# Changes at a Nanobody Interface with the DUF6993 Domain-Containing Protein

Target, DUF6993 domain-containing protein (possibly one domain of it): MKPDGDAEDNLPLFTAVMRAVWKTDDKVKGRAYIDALAEAGFDVQTMQVTRDETSVGNPADSIQFSVLWKDECLVGQVGPSTKKPTAVVLPALPDERCLVGETREIDWTPGG

Starting nanobody, numbered sequentially along the chain: EVQLVESGGGLVQAGGSLRLSCVASGIILSKSLMAWYRQPPGNERDWVATIRRGKPSYADSVKGRFTVSRDNAKNTLYLQMNSLEPEDTATYYCWDVFRDIWGQGTLVTVSS

Predicted complex (target, then binder):
Amino acid sequence: MKPDGDAEDNLPLFTAVMRAVWKTDDKVKGRAYIDALAEAGFDVQTMQVTRDETSVGNPADSIQFSVLWKDECLVGQVGPSTKKPTAVVLPALPDERCLVGETREIDWTPGG
Amino acid sequence: EVQLVESGGGLVQAGGSLRLSCVASGIILSKSLMAWYRQPPGNERDWVATIRRGKPSYADSVKGRFTVSRDNAKNTLYLQMNSLEPEDTATYYCWDVFRDIWGQGTLVTVSS
């Protein structure tokens, strides 16, 4: 993680972490991406993640997670049907948000 | 400085076995997300295996034949390769995902 860089400078590490988690049994668990990004040095207080399941309990078609980086966002997307996870840098939304969908609380405990 | 050094490659006949080593310095290997990749001659790097928090995952092409293990006291990651086939011929790399550090690779040649 490059704390003095911009979002684009940190996109390679963000992407590498996302792709490595995608190669595990937890690949459709949004929390696994949050935990791995925190372990790689990203600040969990700046993260958002969507739910793993729909409101009726079915697996979500897509799971998004993000890191706010100044006025930009590192945004990743995975899902049960996804062949290739994607990560991009986008401008932050109003109110320092990165994701437009419904997000869930991240109750992160250090050491996990 | 973080370094990863692979070794154990060589020439082996089909059906044979090799054990690759990846010695890490400058990190605690067991606290990282580690992976094995391979690059067949003239091709791109292909994922082989990932290990995180002691739990390995494998590409379908190597399941049942390859095993990842580690020795925390020696800070060393291993790839035991059994029932080798000519298609396993490649340069094998270990990768520290959280630090985005690769080793220099070790060549495995499987003759028919």

The structures and effects described here are computed by a structural model, not measured; they are likely, but unverified.

## Arg52Asn

Problem: Arg52 sits in CDR2 of the nanobody. One variant replaces this long, positively charged side chain with the short, neutral Asn. Does the complex gain or lose?

Solution: Arg52Asn is predicted to destabilize the complex, so the baseline stays as it was. In the baseline, Arg52 rests against the target's Ala36 and forms a salt bridge with its Glu39. The model finds no reliable placement for Asn52. A likely reason is that Asn is too short and uncharged to replace either contact.

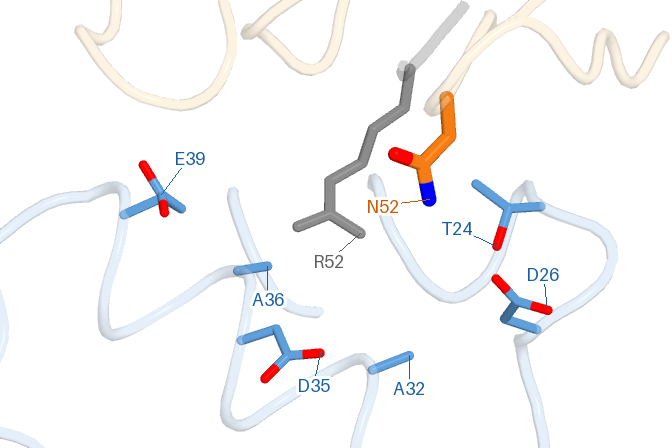
Arg52Asn, with the old side chain in gray, the new one in orange and target residues including Ala36 and Glu39 in blue. Each close-up shows one of several predicted models, with close polar atoms joined by dashes; the description keeps to bonds found in a majority of the models.

## Leu33Gln with Arg52Lys

Problem: This variant carries two changes, Leu33Gln in CDR1 and Arg52Lys in CDR2. One swaps a greasy side chain for a polar one; the other keeps the positive charge. How does the pair fare?

Solution: The pair ranks worse than the baseline, which is kept. Leu33 had packed on the target's Ala20, and Arg52 had held Ala36 and Glu39; neither replacement is placed with confidence. Polar Gln probably suits the nonpolar Ala20 poorly, but the trial cannot divide the blame between the two changes.

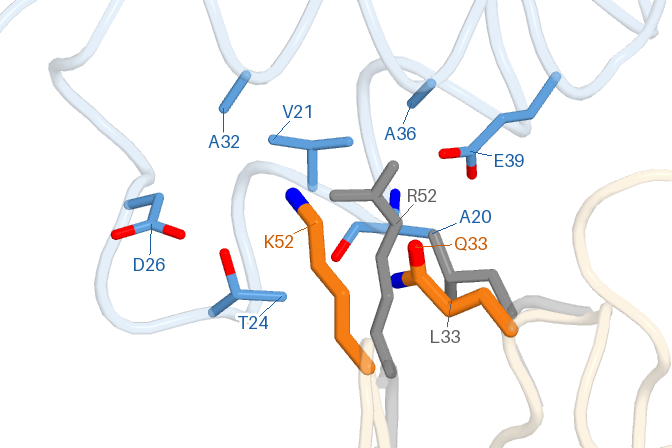
Leu33Gln and Arg52Lys laid onto the earlier design's pose, near the target's Ala20, Ala36 and Glu39.

## Ser57Gly

Problem: Ser57, also in CDR2, loses its whole side chain in the change to Gly. Does so small an edit matter?

Solution: It does: Ser57Gly is a poorer predicted binder, and the baseline carries on unchanged. Ser57 makes only light contact with the target's Lys23, Thr24 and Asp25, yet the model cannot settle the variant's interface. Gly lacks the small polar hydroxyl group, which may be what this spot misses.

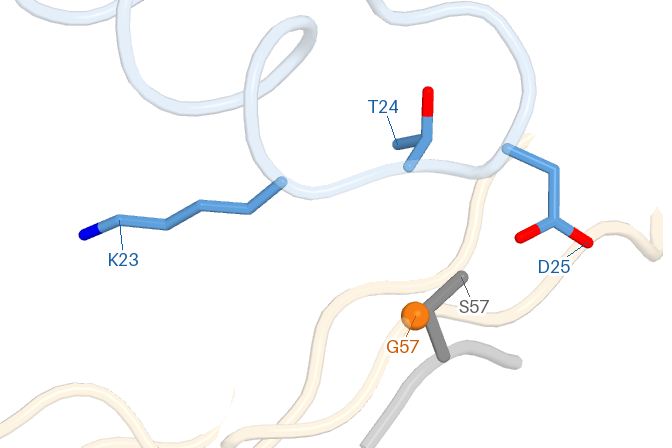
Ser57Gly beside the target's Lys23, Thr24 and Asp25.

## Phe98Trp

Problem: Phe98 lies in CDR3. The variant puts Trp there, a larger aromatic side chain. Is more aromatic surface an advantage?

Solution: Not here, by the model's account: Phe98Trp ranks lower, and Phe98 remains in the baseline. Phe98 packs among the target's Val17, Ala36, Glu39 and Ala40, whereas Trp98 has no dependable position. The extra bulk may be more than this site accommodates.

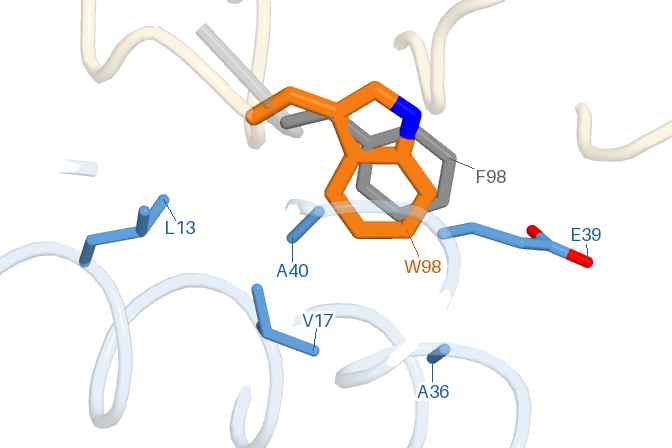
Phe98Trp near the target's Val17, Ala36, Glu39 and Ala40.

## Arg52Ile with Phe98Gln

Problem: Two changes arrive together. Arg52Ile makes a charged CDR2 position greasy, and Phe98Gln makes an aromatic CDR3 position polar. What does the exchange do?

Solution: The double variant is predicted to destabilize the complex and is not carried forward. The baseline's packing on Ala36 by both residues, and the salt bridge from Arg52 to Glu39, have no confident replacement. Ile cannot form that salt bridge, and Gln is a weak stand-in for an aromatic ring, though the separate effects remain unknown.

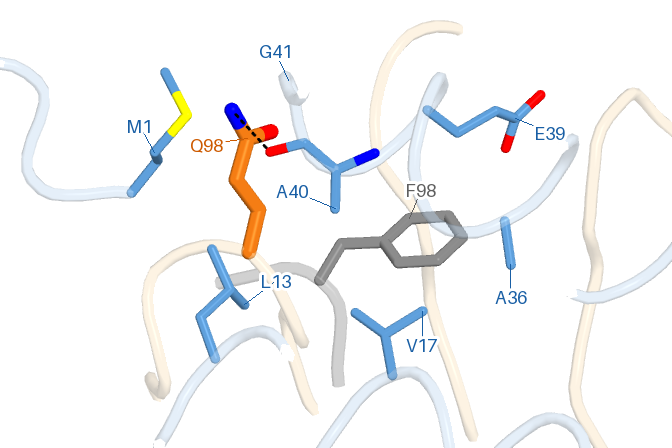
Phe98Gln near the target's Val17, Ala36, Glu39 and Ala40.

## Val97Leu

Problem: Val97 is the CDR3 neighbor of Phe98. Changing it to Leu keeps it nonpolar but makes it slightly larger. Does the interface tolerate that?

Solution: Val97Leu ranks worse, so Val97 stays. It packs on the target's Ala16, Val17 and Ala20, and Leu97 gets no trustworthy pose against them. Since both side chains are nonpolar, size is the more plausible cause.

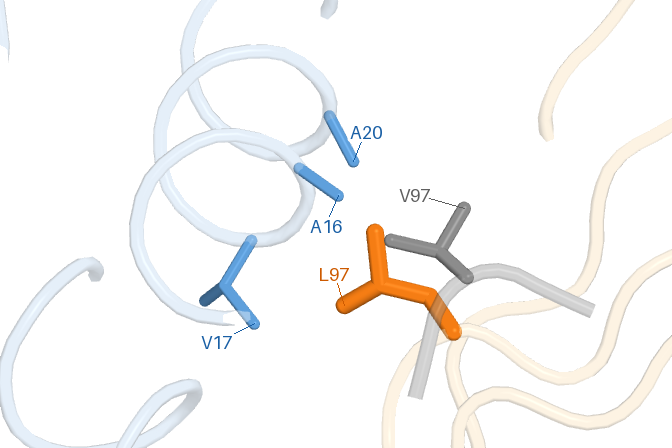
Val97Leu against the target's Ala16, Val17 and Ala20.

## Lys55Asn with Phe98Met

Problem: Here Lys55Asn removes a positive charge from CDR2, while Phe98Met replaces an aromatic ring in CDR3 with a flexible nonpolar chain. Where does the variant rank?

Solution: It ranks below the baseline, which stays in place. Lys55 only grazes the target's Asp25, while Phe98 packs on Val17, Ala36, Glu39 and Ala40; both new residues are left without a confident pose. Losing the aromatic ring may be the greater cost, but the two changes were not tested apart.

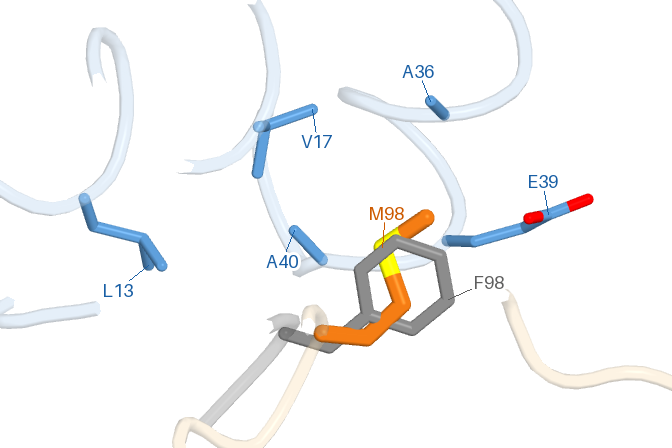
Phe98Met near the target's Val17, Ala36, Glu39 and Ala40.

## Leu33Phe

Problem: CDR1 position 33 comes up again, now with Leu changed to Phe, which is nonpolar too but larger and aromatic. Better or worse?

Solution: Leu33Phe is a better predicted binder and becomes the new baseline. Leu33 packed on the target's Ala20 alone; Phe33 packs on Ala20, Val21 and Thr24. The broader nonpolar surface probably accounts for the gain, even though Val97 gives up its packing on Ala16.

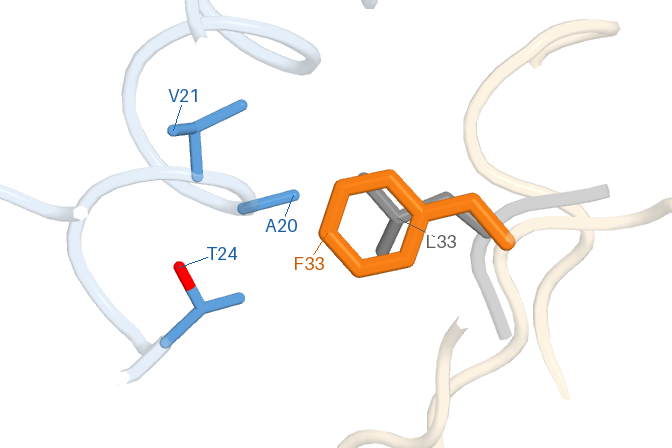
Leu33Phe with the target's Ala20, Val21 and Thr24.

## Arg52Met with Ser57Phe

Problem: With Phe33 in place, two CDR2 changes are made together: Arg52Met and Ser57Phe. Both add nonpolar character. Does CDR2 welcome it?

Solution: This variant ranks far worse, and neither change is kept. In the current baseline Arg52 packs on the target's Ala36, and Ser57 lightly touches Lys23, Thr24 and Asp25. Neither new side chain is placed reliably. Bulky, nonpolar Phe57 may sit badly beside those polar residues, but the share owed to Met52 is unclear.

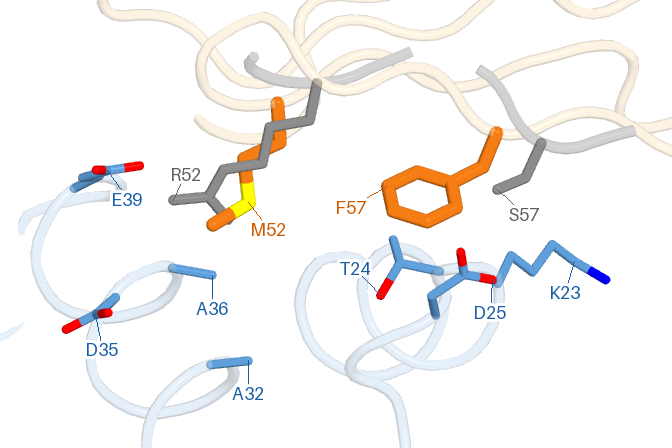
Arg52Met and Ser57Phe near target residues including Lys23, Asp25, Ala36 and Glu39.

## Phe33Glu with Phe98Tyr

Problem: Phe33Glu places a negative charge in CDR1, and Phe98Tyr adds a hydroxyl group to the CDR3 ring. What becomes of the complex?

Solution: It is predicted to be strongly destabilized, and the baseline keeps both Phe residues. Phe33 had packed on the target's Ala20, Val21 and Thr24, and Phe98 on Ala36, Glu39 and Ala40; the model is sure of neither replacement. A charge facing Ala20 and Val21 is the likelier problem, though this variant alone cannot prove it.

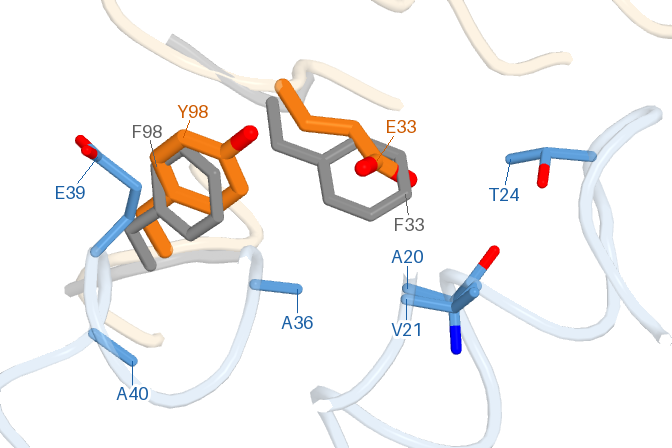
Phe33Glu and Phe98Tyr laid onto the earlier design's pose, near the target's Ala20, Val21, Ala36 and Glu39.

## Ser57Asn with Phe98Tyr

Problem: Phe98Tyr returns with a different partner, Ser57Asn, which exchanges one small polar CDR2 residue for a somewhat larger one. Does the ranking move?

Solution: Hardly: the variant ranks about level with the baseline, which is retained. Tyr98 keeps the packing of Phe98 on the target's Ala36, Glu39 and Ala40, and Asn57 packs on Thr24. Both replacements resemble the originals in character, which may be why they are tolerated together.

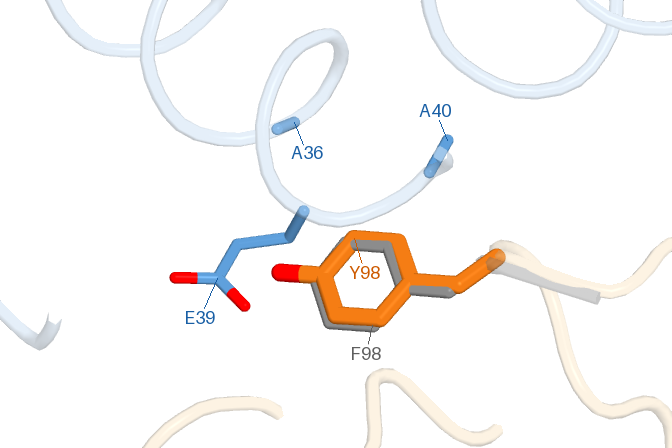
Phe98Tyr with the target's Ala36, Glu39 and Ala40.

## Trp95Tyr with Asp100Asn

Problem: Both changes fall in CDR3. Trp95Tyr trims an aromatic side chain, and Asp100Asn removes a negative charge. Is either one missed?

Solution: Together they leave the predicted ranking about the same, so the baseline does not change. Trp95 packs on the target's Ala16, which Tyr95 only brushes; residue 100 lies at the edge of Leu13 in either form. These contacts are small, so altering them probably costs little.

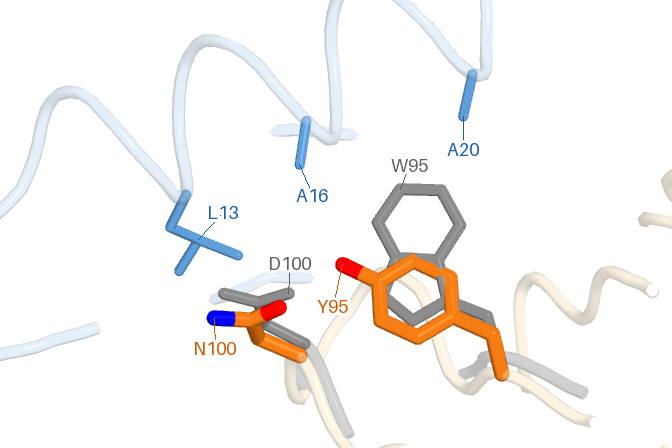
Trp95Tyr and Asp100Asn near the target's Leu13 and Ala16.

## Lys31Arg

Problem: Lys31 in CDR1 becomes Arg, one positive charge for another. Does it register?

Solution: The variant is predicted to be neither better nor worse to any clear degree, and Lys31 stays for now. Neither side chain holds a steady contact with the target, which fits the flat result.

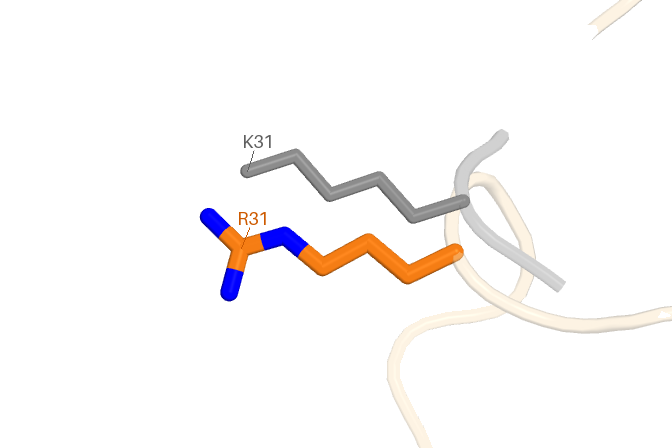
Lys31Arg, with no target residue close enough to be drawn.

## Ser57Gln

Problem: Position 57 now receives Gln, which is polar like Ser but considerably longer. Is polarity enough?

Solution: Apparently not: Ser57Gln ranks far lower, and Ser57 is kept. The light contacts with the target's Lys23, Thr24 and Asp25 give way to an interface the model cannot place confidently. Length is a plausible culprit, as Gln is longer than either Ser or Asn.

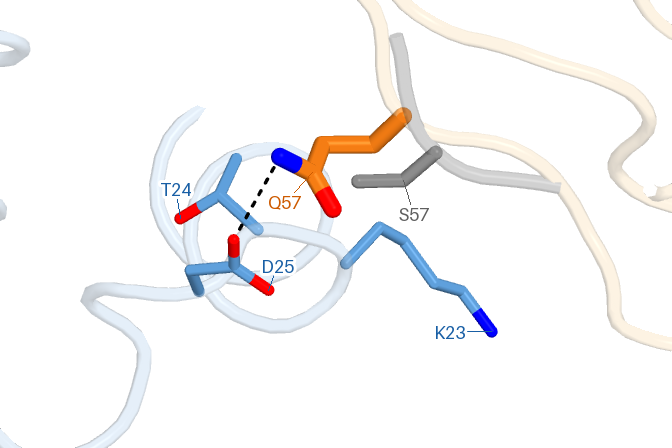
Ser57Gln beside the target's Lys23, Thr24 and Asp25.

## Thr50Lys with Ser57Pro

Problem: Two CDR2 changes come as a pair. Thr50Lys introduces a long, positive side chain, and Ser57Pro a rigid, nonpolar one. How does the loop cope?

Solution: Badly, by prediction: this is a much poorer binder than the baseline, which stands. Thr50 lightly touches the target's Lys23 and Thr24, close to where Ser57 sits, and neither new residue has a firm pose. Lys50 could repel the like-charged Lys23, but Pro57 may be equally to blame.

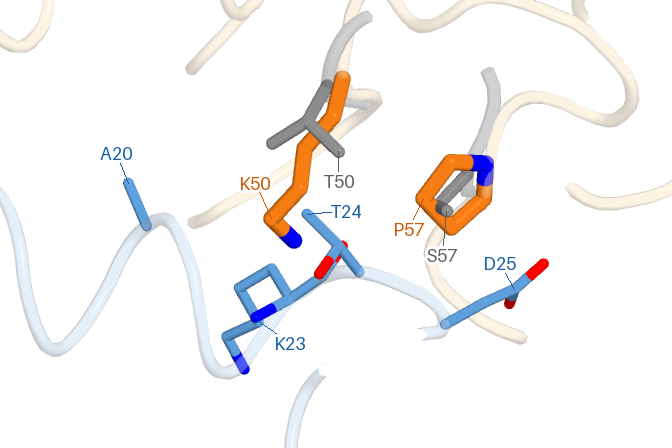
Thr50Lys and Ser57Pro laid onto the earlier design's pose, near the target's Lys23, Thr24 and Asp25.

## Phe33Met

Problem: Phe33 changes to Met, which is still nonpolar but has no ring. Will any greasy side chain do?

Solution: The model says no: Phe33Met ranks far worse, and Phe33 remains. Its packing on the target's Ala20, Val21 and Thr24 has no confident counterpart in the variant. The aromatic ring itself therefore seems to matter.

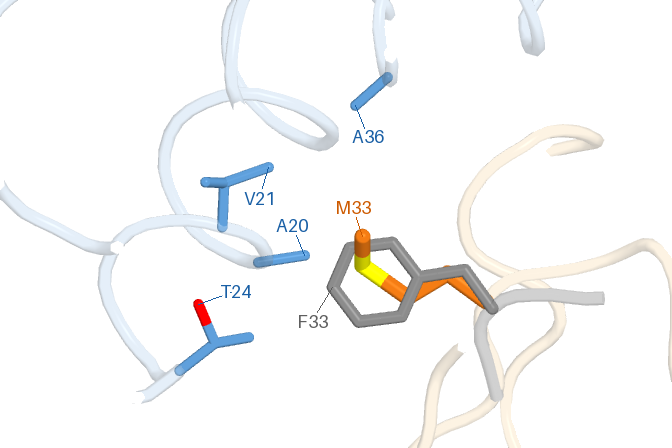
Phe33Met near the target's Ala20, Val21 and Thr24.

## Thr50Asp with Trp95Tyr

Problem: Trp95Tyr is paired this time with Thr50Asp, which puts a negative charge in CDR2. Does the new company change the result?

Solution: The complex is predicted to be greatly destabilized, and the baseline is untouched. Thr50's light contacts with the target's Lys23 and Thr24, and Trp95's packing on Ala16, are not confidently replaced. Because Tyr95 was tolerated beside Asn100, suspicion falls on Asp50. The contacts do not explain why, since Asp and Lys23 carry opposite charges.

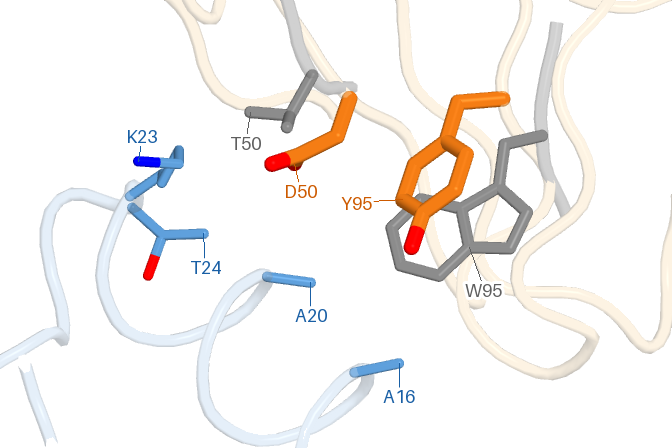
Thr50Asp and Trp95Tyr near the target's Ala16, Lys23 and Thr24.

## Lys31Arg with Arg52Trp

Problem: Lys31Arg comes back in CDR1, joined by Arg52Trp in CDR2, which trades a charged chain for a large aromatic one. What does the pair do?

Solution: It ranks far better, and both changes enter the baseline. Arg52 had packed only on the target's Ala36; Trp52 packs on Ala32, Asp35, Ala36 and Glu39 and hydrogen-bonds to Glu39. Arg53 gains packing and a salt bridge with Asp35, and Val97 regains Ala16, while Phe33 loses Thr24. Arg31 still touches nothing steadily and was neutral alone, so the broad aromatic surface of Trp52 is the probable source of the gain.

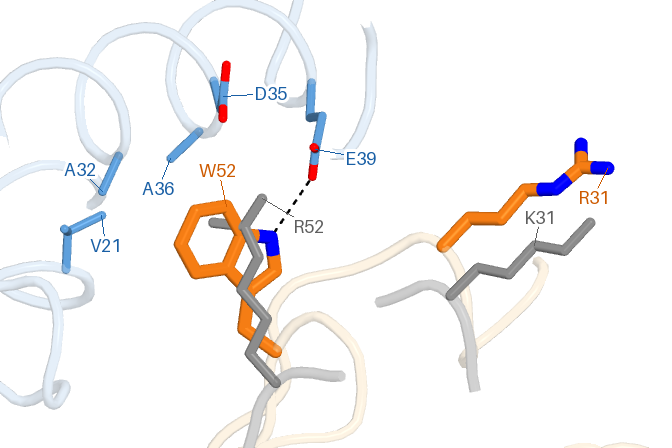
Lys31Arg and Arg52Trp near the target's Ala32, Asp35, Ala36 and Glu39.

## The best design

The overall best design carries Leu33Phe, Lys31Arg and Arg52Trp. It ranks far better than the starting nanobody, with moderate confidence in its modelled interface.

Final nanobody: EVQLVESGGGLVQAGGSLRLSCVASGIILSRSFMAWYRQPPGNERDWVATIWRGKPSYADSVKGRFTVSRDNAKNTLYLQMNSLEPEDTATYYCWDVFRDIWGQGTLVTVSS

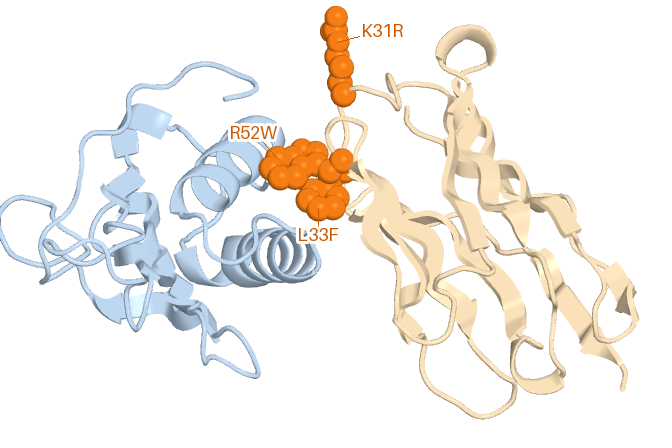
The whole final complex, with the target in pale blue, the binder in pale orange and the changed side chains as orange spheres.

## What this target wants from a binder

The predictions favor aromatic side chains at three binder positions. Phe33 covers the target's Ala20 and Val21, where Leu is weaker and Met much worse. Trp52 spans Ala32 to Glu39; Asn falls short there, and Lys, Ile and Met appeared only in losing pairs. Phe98 packs around Val17, Ala36, Glu39 and Ala40; Tyr seems acceptable, Trp does not, and Gln and Met remain doubtful.

Val97 favors staying small and nonpolar against Ala16, Val17 and Ala20. Ser57, which hydrogen-bonds to the backbone of Lys23 in the final model, favors a small polar side chain: Asn passes, while Gly and Gln do not. Arg53, never varied, forms salt bridges with Asp35 and Glu39, so its positive charge looks worth keeping.

Position 95 tolerates Tyr in one pairing, and position 31 matters little. The predictions advise against a charge at position 33 and, less certainly, at position 50.